Designing a minibinder for a Clostridiaceae sigma-70 factor

The target, a DNA-directed RNA polymerase sigma-70 factor from Clostridiaceae: METVNFEIYEDSNKINSTQTTVTEFTEIYTAYYKRVFKYICYRIDDQNMAEELCSQVFERIIAKYSSFSKNKMTFEGWIFAIARNTITDYYRKNKRGFHFSLDYIIDIVSSKPSPDELILIEENNSYLFRALAHLSERDRAVVSMKYGAELRNTEIAKLMELSESNVSVILCRSLKKLQKKLIRGGFKYE

The starting design, a 64-residue minibinder: SEKELLLRVILELAALEAEAGDPEEARRIERRAMELHRNGASEEEFRALLRYALRSLERAKRRR

The predicted pose of the binder on its target:
Amino acid sequence: METVNFEIYEDSNKINSTQTTVTEFTEIYTAYYKRVFKYICYRIDDQNMAEELCSQVFERIIAKYSSFSKNKMTFEGWIFAIARNTITDYYRKNKRGFHFSLDYIIDIVSSKPSPDELILIEENNSYLFRALAHLSERDRAVVSMKYGAELRNTEIAKLMELSESNVSVILCRSLKKLQKKLIRGGFKYE
Amino acid sequence: SEKELLLRVILELAALEAEAGDPEEARRIERRAMELHRNGASEEEFRALLRYALRSLERAKRRR
């Protein structure tokens, strides 16, 4: 299929390079948006702020795209390094801890539940996020990368500057803590 | 240039928004982008519109 070229730009070499970057960016956005947004949602409890930070991540990807080849990370790891740095910058600027709201938790877990499911999800979500709050910052970051970003342990290890065995230990210990807290809190895990 | 890259990305995001079922919002974004271009707007104004377009597309995709 012949793509329709947008003819605003005049330099043929520039037009070809710019169009390639535009095409690659939209493919990156389509492939990674959900994973980036989900990762941010494990770390940020305000939906409007999570949307804004997600848009900042993709803005930074555009700005830094030409420099990726120098990074020696996997492309996936590079994207989530940008996402982690975006969250870190946000917290540094605002000097705030994590704050979770019940309405935001419901949005993360489910898209369109029935009324009965809404009641159960609200109860379970509260227990889930209380359990997440019992993890250290490091352990929560590792869990967020594993289950939000869906990264491999090797990539998490590089991003967190940990060994792969340390990542495995952290994940195992964190899952046991979460399971304990969810069971004691009355969470019905399906 | 950076402004030209930003403009082209914004227009592509508007096209994706029309596909996501909000062609009226897509046209509004397109018109604003062309106004910024015509008026020689700053790079920061283009970046602000880019962030708006990204958030608008995110919302449109979630409604589907």
């Amino acid at each position: 299929m012949e793509t329709v070229n947008f003819e605003i730009y005049e330099d043929s070499n520039k037009i070809n390079s710019t169009q390639t970057t535009v095409t690659e960016f939209t493919e990156i956005y389509t492939a990674y948006y959900k994973r980036v947004f989900k990762y941010i949602c494990y770390r940020i409890d305000d939906q409007n702020m999570a949307e804004e930070l997600c848009s900042q991540v993709f803005e930074r990807i555009i700005a830094k795209y030409s420099s990726f080849s120098k990074n020696k990370m996997t492309f996936e790891g590079w994207i989530f390094a940008i996402a982690r740095n975006t969250i870190t910058d946000y917290y540094r600027k605002n000097k705030r801890g994590f704050h979770f709201s019940l309405d935001y938790i419901i949005d993360i877990v489910s898209s369109k539940p029935s009324p009965d499911e809404l009641i159960l999800i609200e109860e379970n979500n509260s227990y889930l996020f209380r359990a997440l709050a019992h993890l250290s910052e490091r352990d929560r970051a590792v869990v967020s990368m594993k289950y939000g970003a869906e990264l491999r342990n090797t990539e998490i290890a590089k991003l967190m500057e940990l060994s792969e065995s340390n990542v495995s230990v952290i994940l195992c210990r964190s899952l046991k803590k979460l399971q304990k807290k969810l069971i004691r809190g009355g969470f019905k895990y399906e | 240039s950076e402004k030209e890259l930003l403009l082209r990305v914004i227009l592509e995001l508007a096209a994706l928004e029309a596909e996501a079922g909000d062609p009226e919002e897509a046209r509004r974004i397109e018109r604003r982008a062309m106004e910024l271009h015509r008026n020689g707007a700053s790079e920061e104004e283009f970046r602000a519109l880019l962030r708006y377009a990204l958030r608008s597309l995110e919302r449109a995709k979630r409604r589907r």

The site lies across target helices. Val22, Phe25, Tyr29, Tyr33, Phe58 and Ile62 offer a largely hydrophobic surface, with the acidic Glu51, Glu52 and Glu59 alongside. The binder meets it mainly through helices 1 and 3.

All structures and outcomes here come from computation, and none from measurement. Each variant is built on the best design so far and compared with it.

Variant 1. Problem: Is L13F a favourable change for binding the target? Solution: Yes, it is predicted to be strongly favourable. Leu13, on binder helix 1, only grazes target Phe25, whereas Phe13 rests against Phe25, Thr26 and Tyr29. Binder Glu58 also gains a backbone hydrogen bond to target Tyr29, although binder Leu5 loses touch with target Thr21 and Ile62. The larger ring probably fills space beside the target's aromatics that leucine leaves empty. L13F is carried forward.

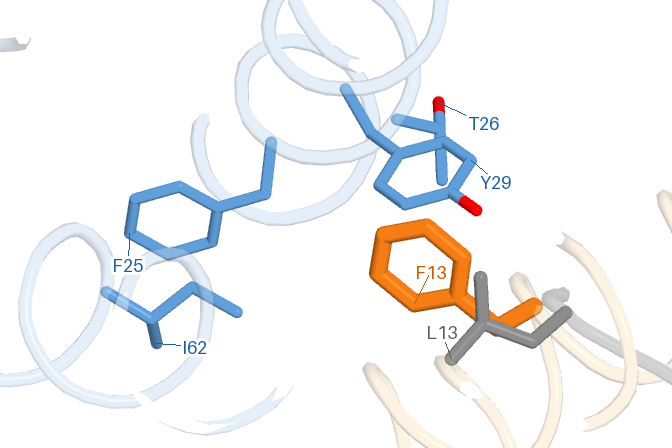
L13F beside target Phe25, Thr26, Tyr29 and Ile62, with the old side chain in gray, the new one in orange and target residues in blue. Each close-up shows one of several predicted models, with close polar atoms joined by dashes; the description keeps to bonds found in a majority of the models.

Variant 2. Problem: Would R51E tighten or loosen the grip on the target? Solution: It is expected to loosen it greatly. Arg51, on binder helix 3, lies against target Gln56 and Glu59. The variant cannot be placed reliably on the target, so its contacts are unknown, but repulsion between the new glutamate and target Glu59 is a plausible cause. Arg51 stays.

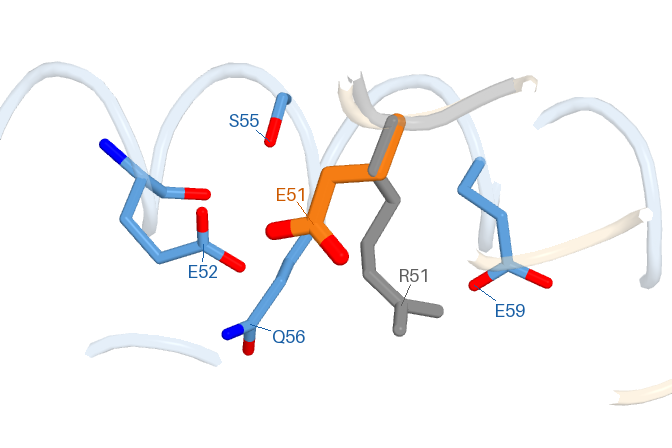
R51E laid onto the earlier design's pose, with target Glu52, Ser55, Gln56 and Glu59.

Variant 3. Problem: Does L54F+K61M damage binding? Solution: It does; predicted binding suffers badly. On binder helix 3, Leu54 nestles among target Tyr29, Ser55 and Phe58. Phe54 keeps these neighbours, reaches Glu59 and Ile62, and adds a backbone hydrogen bond to Tyr29. However, binder Leu50 loses its hold on target Glu59 and Ile62, and binder Glu58 loses its bond to Tyr29 and nears the like charge of target Glu51. Binder position 61 trades target Tyr29 for Thr30. The ring may crowd its neighbours, but either substitution could be responsible, and neither is kept.

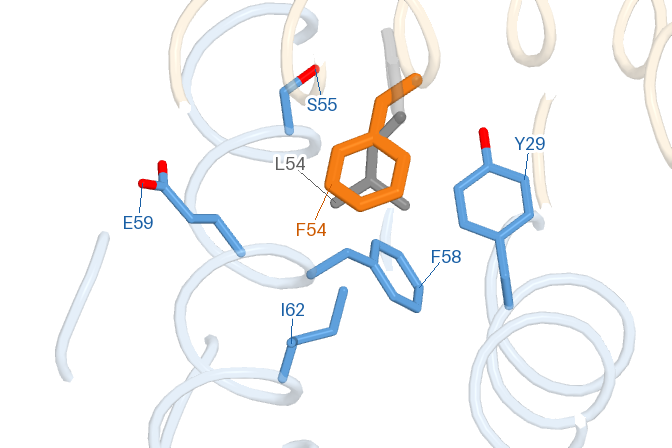
L54F with target Tyr29, Ser55, Phe58, Glu59 and Ile62.

Variant 4. Problem: Does E12A+L54V help or harm binding? Solution: It harms predicted binding severely. Glu12, on binder helix 1, leans on target Val22 and Thr26, which alanine scarcely reaches. Binder Val54 still meets target Tyr29, Ser55 and Phe58, though valine is shorter than leucine and less suited to a helix. Thinner packing at either position could explain the loss, and both substitutions are dropped.

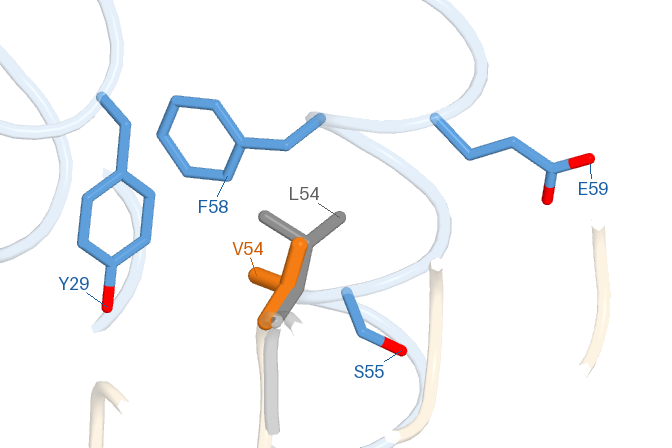
L54V with target Tyr29, Ser55, Phe58 and Glu59.

Variant 5. Problem: Does R51T affect how the binder holds the target? Solution: It seems to: modelled binding weakens. Binder Arg51 reaches target Gln56 and Glu59, while the short threonine touches only Ser55. A new backbone hydrogen bond from binder Arg55 to that serine apparently does not replace a long, positive side chain near the acidic patch. Arg51 is retained.

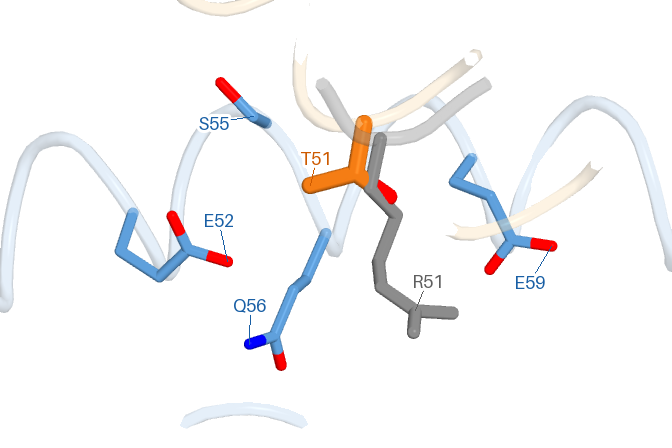
R51T with target Glu52, Ser55, Gln56 and Glu59.

Variant 6. Problem: Does K61F cost us anything in binding? Solution: No, it gains binding in the prediction. Near the end of binder helix 3, Lys61 contacts target Tyr29, while Phe61 spreads across Tyr29, Thr30 and Tyr33. This broader packing seems to outweigh some losses: binder Glu12 leaves target Thr26, and binder Glu58 gives up its backbone bond to target Tyr29 and approaches target Glu51. K61F joins L13F in the best design so far.

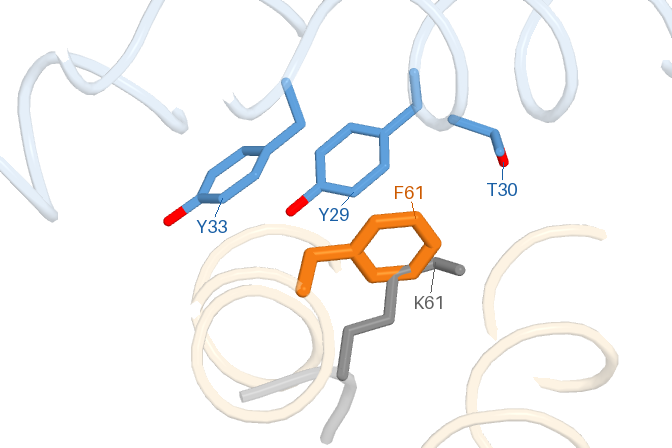
K61F with target Tyr29, Thr30 and Tyr33.

Variant 7. Problem: Is R64Q a favourable change? Solution: It is predicted to be neutral. Arg64, in the loop at the binder's very end, just brushes target Lys34, and Gln64 forms a backbone hydrogen bond to it. A bond at a presumably mobile chain end may be worth little. The substitution is not kept.

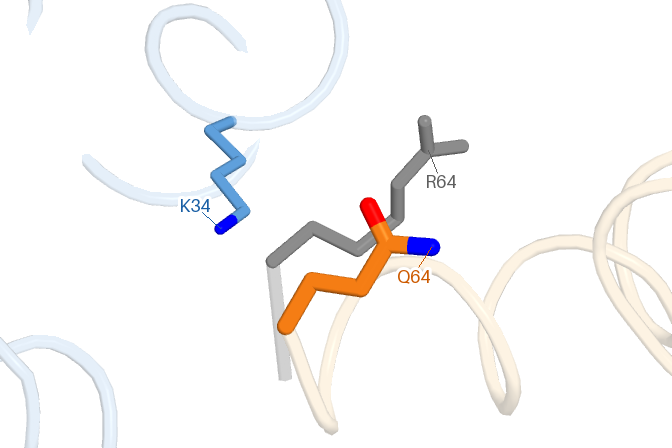
R64Q with target Lys34.

Variant 8. Problem: Would R55A tighten or loosen the grip? Solution: It loosens the computed grip sharply. Arg55, on binder helix 3, lies along target Glu51 and Glu52 and forms salt bridges with both. Alanine offers only a backbone hydrogen bond to target Ser55, while binder Glu58 loses its bond to that serine's backbone. Losing the charge pairing is the likely cause, and Arg55 stays.

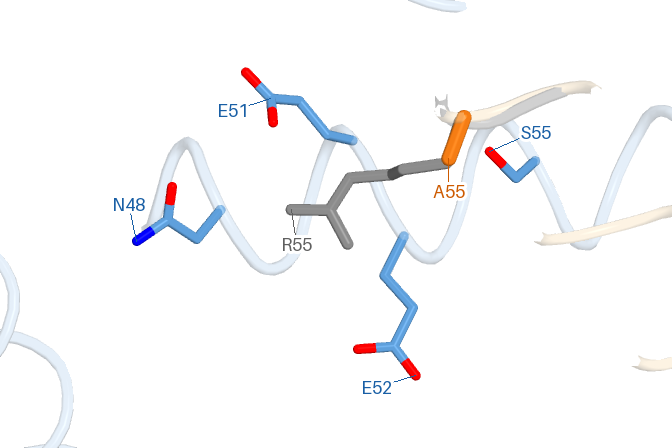
R55A with target Asn48, Glu51, Glu52 and Ser55.

Variant 9. Problem: Does L54F on its own damage binding? Solution: It does; predicted binding suffers heavily. Binder Leu54 now contacts target Tyr29, Ser55, Phe58 and Glu59, and phenylalanine adds Ile62 and a backbone hydrogen bond to Tyr29. Yet binder Leu16 parts from target Thr26, binder Arg55 stops resting on target Glu52, and binder Glu58 loses its bond to the target's Ser55 backbone. The ring appears to win contacts at the expense of the surrounding fit. It is enough alone to cause a large predicted loss, so Leu54 remains.

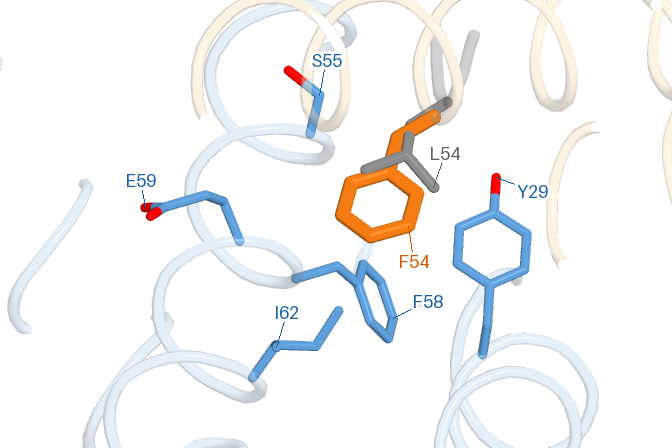
L54F with target Tyr29, Ser55, Phe58, Glu59 and Ile62.

Variant 10. Problem: Plainly put, does L54G help or harm? Solution: It does great harm to modelled binding. Leucine's contacts with target Tyr29, Ser55, Phe58 and Glu59 vanish, and the binder adopts a different pose, with Gly54 faintly touching target Gln179. Glycine has no side chain to bury and tends to destabilise helices, and either effect could unseat the binder. The best design so far is unchanged.

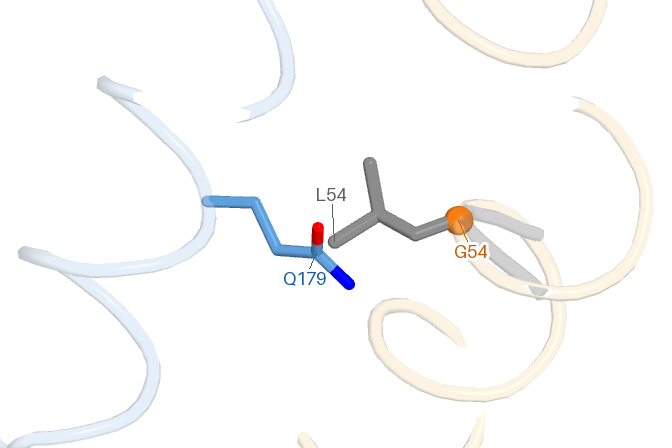
L54G with target Gln179, the old binder laid onto the new pose.

Variant 11. Problem: Does R51K affect binding? Solution: It doesn't appear to in the prediction. Binder Arg51 contacts target Glu59 and forms a salt bridge with it, whereas Lys51 pairs with target Glu52. Set beside the glutamate and threonine results, this suggests that a long, positive side chain matters more than which acid it meets. With no clear gain, Arg51 stays.

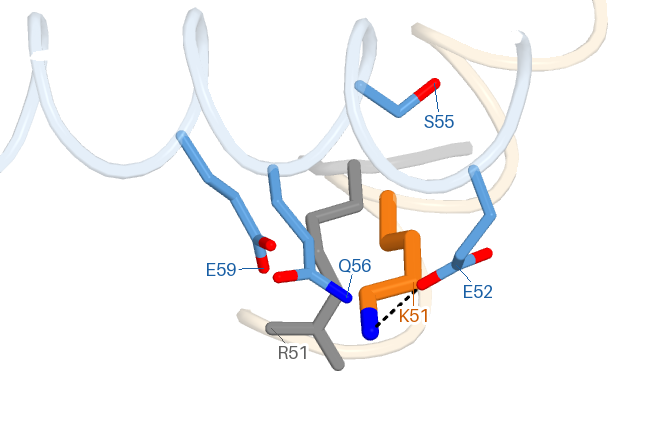
R51K with target Glu52, Ser55, Gln56 and Glu59.

Variant 12. Problem: Does F13Y+R55T cost us anything? Solution: Yes, much of the predicted binding is lost. Binder Tyr13 keeps phenylalanine's contacts with target Phe25, Thr26, Tyr29 and Ile62, and adds a hydrogen bond to the Phe25 backbone. Binder Thr55 hydrogen-bonds to target Ser55 but forfeits the salt bridges to Glu51 and Glu52, although binder Arg59 picks up Glu51. The R55A result makes the missing arginine the likelier culprit, but the tyrosine's own effect is unresolved. Neither is kept.

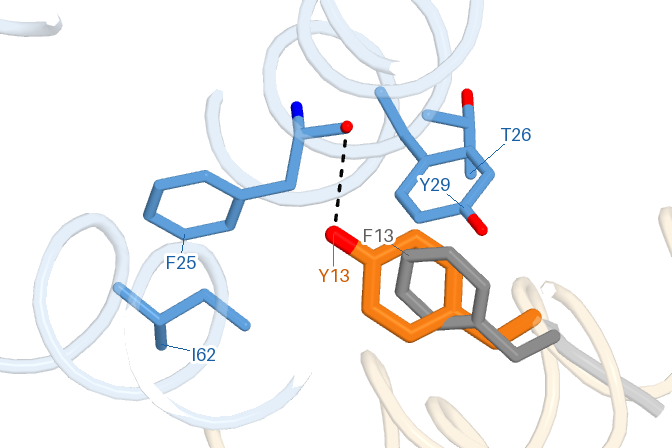
F13Y with target Phe25, Thr26, Tyr29 and Ile62.

Variant 13. Problem: Is L5D favourable for binding? Solution: It is computed to be neither favourable nor harmful. Leu5, on binder helix 1, only skims target Val22 in this design, and aspartate makes no lasting contact, so there is probably little to lose. Leu5 is retained.

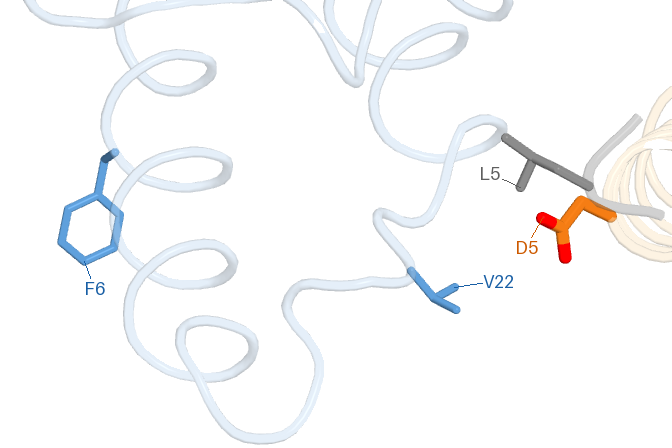
L5D with target Phe6 and Val22.

Variant 14. Problem: Would L54W tighten or loosen the grip? Solution: It is predicted to loosen it drastically. Binder Leu54 fits among target Tyr29, Ser55, Phe58 and Glu59, but with tryptophan no dependable pose emerges, leaving no new contacts to interpret. Excess bulk would be consistent with the phenylalanine result. Leu54 stays.

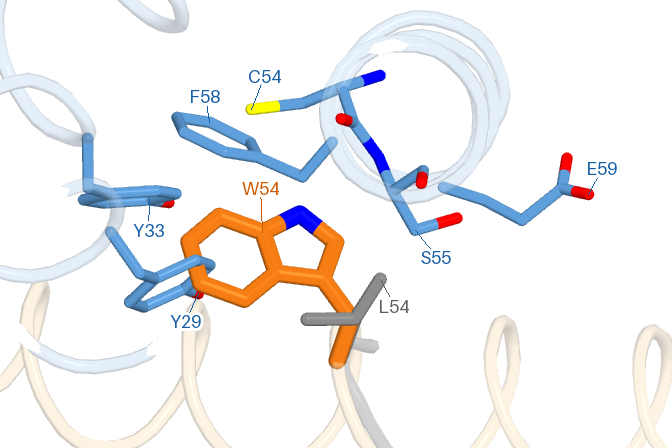
L54W laid onto the earlier design's pose, with target Tyr29, Tyr33, Cys54, Ser55, Phe58 and Glu59.

Variant 15. Problem: Does E2M+L57Y damage binding? Solution: It doesn't; predicted binding improves. At the start of binder helix 1, Glu2 has no stable partner, while Met2 reaches target Ala63. On helix 3, Tyr57 sits against target Tyr29, as Leu57 does. The pose shifts, bringing binder Leu5 onto target Thr21 and Ile62 and binder Arg8 onto target Thr18. In exchange, binder Leu16, Leu50 and Leu54 lose target Thr26, Ile62 and Phe58, respectively. Better seating of helix 1 may explain the gain, though neither substitution can be credited alone. Both are kept.

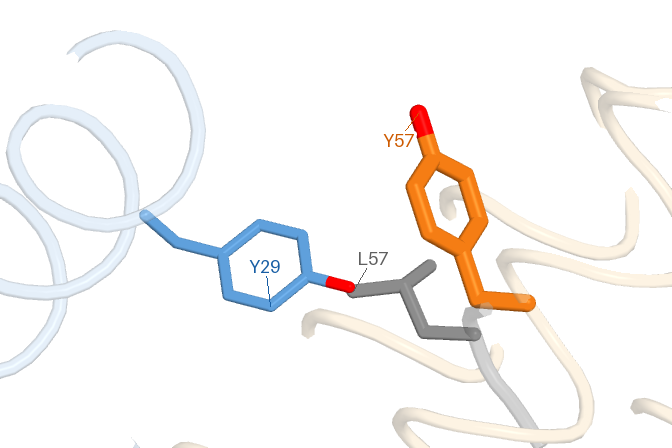
L57Y with target Tyr29.

The best design overall carries E2M+L13F+L57Y+K61F. Its interface is modelled with confidence, and it is predicted to bind far better than the start.

Its sequence: SMKELLLRVILEFAALEAEAGDPEEARRIERRAMELHRNGASEEEFRALLRYALRSYERAFRRR

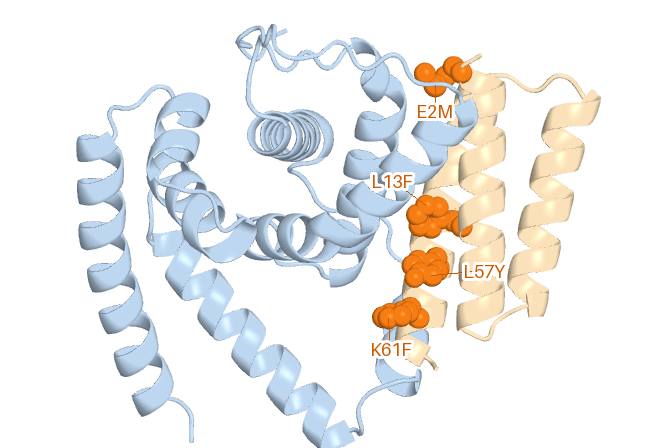
The final complex, with the target in pale blue, the binder in pale orange and the side chains that differ from the start as orange spheres.

What does this target want from a binder? The predictions favour aromatic side chains around target Phe25 and Tyr29, most clearly phenylalanine at binder position 13. Phe61 also helps when introduced, although it is not among the final pose's contacts, and Met2 and Tyr57 are supported only as a pair. Facing target Glu51, Glu52 and Glu59, the predictions favour long, positive side chains: arginine at binder position 55, and arginine or lysine at 51.

At binder position 54 they favour leucine. Phenylalanine, tryptophan and glycine all fare far worse, as does valine when combined with E12A. The changes to avoid are therefore resizing Leu54, putting an acid at 51, and placing short, uncharged residues at 51 or 55. Extra contacts alone are a poor guide, since a side chain can gain them while predicted binding falls.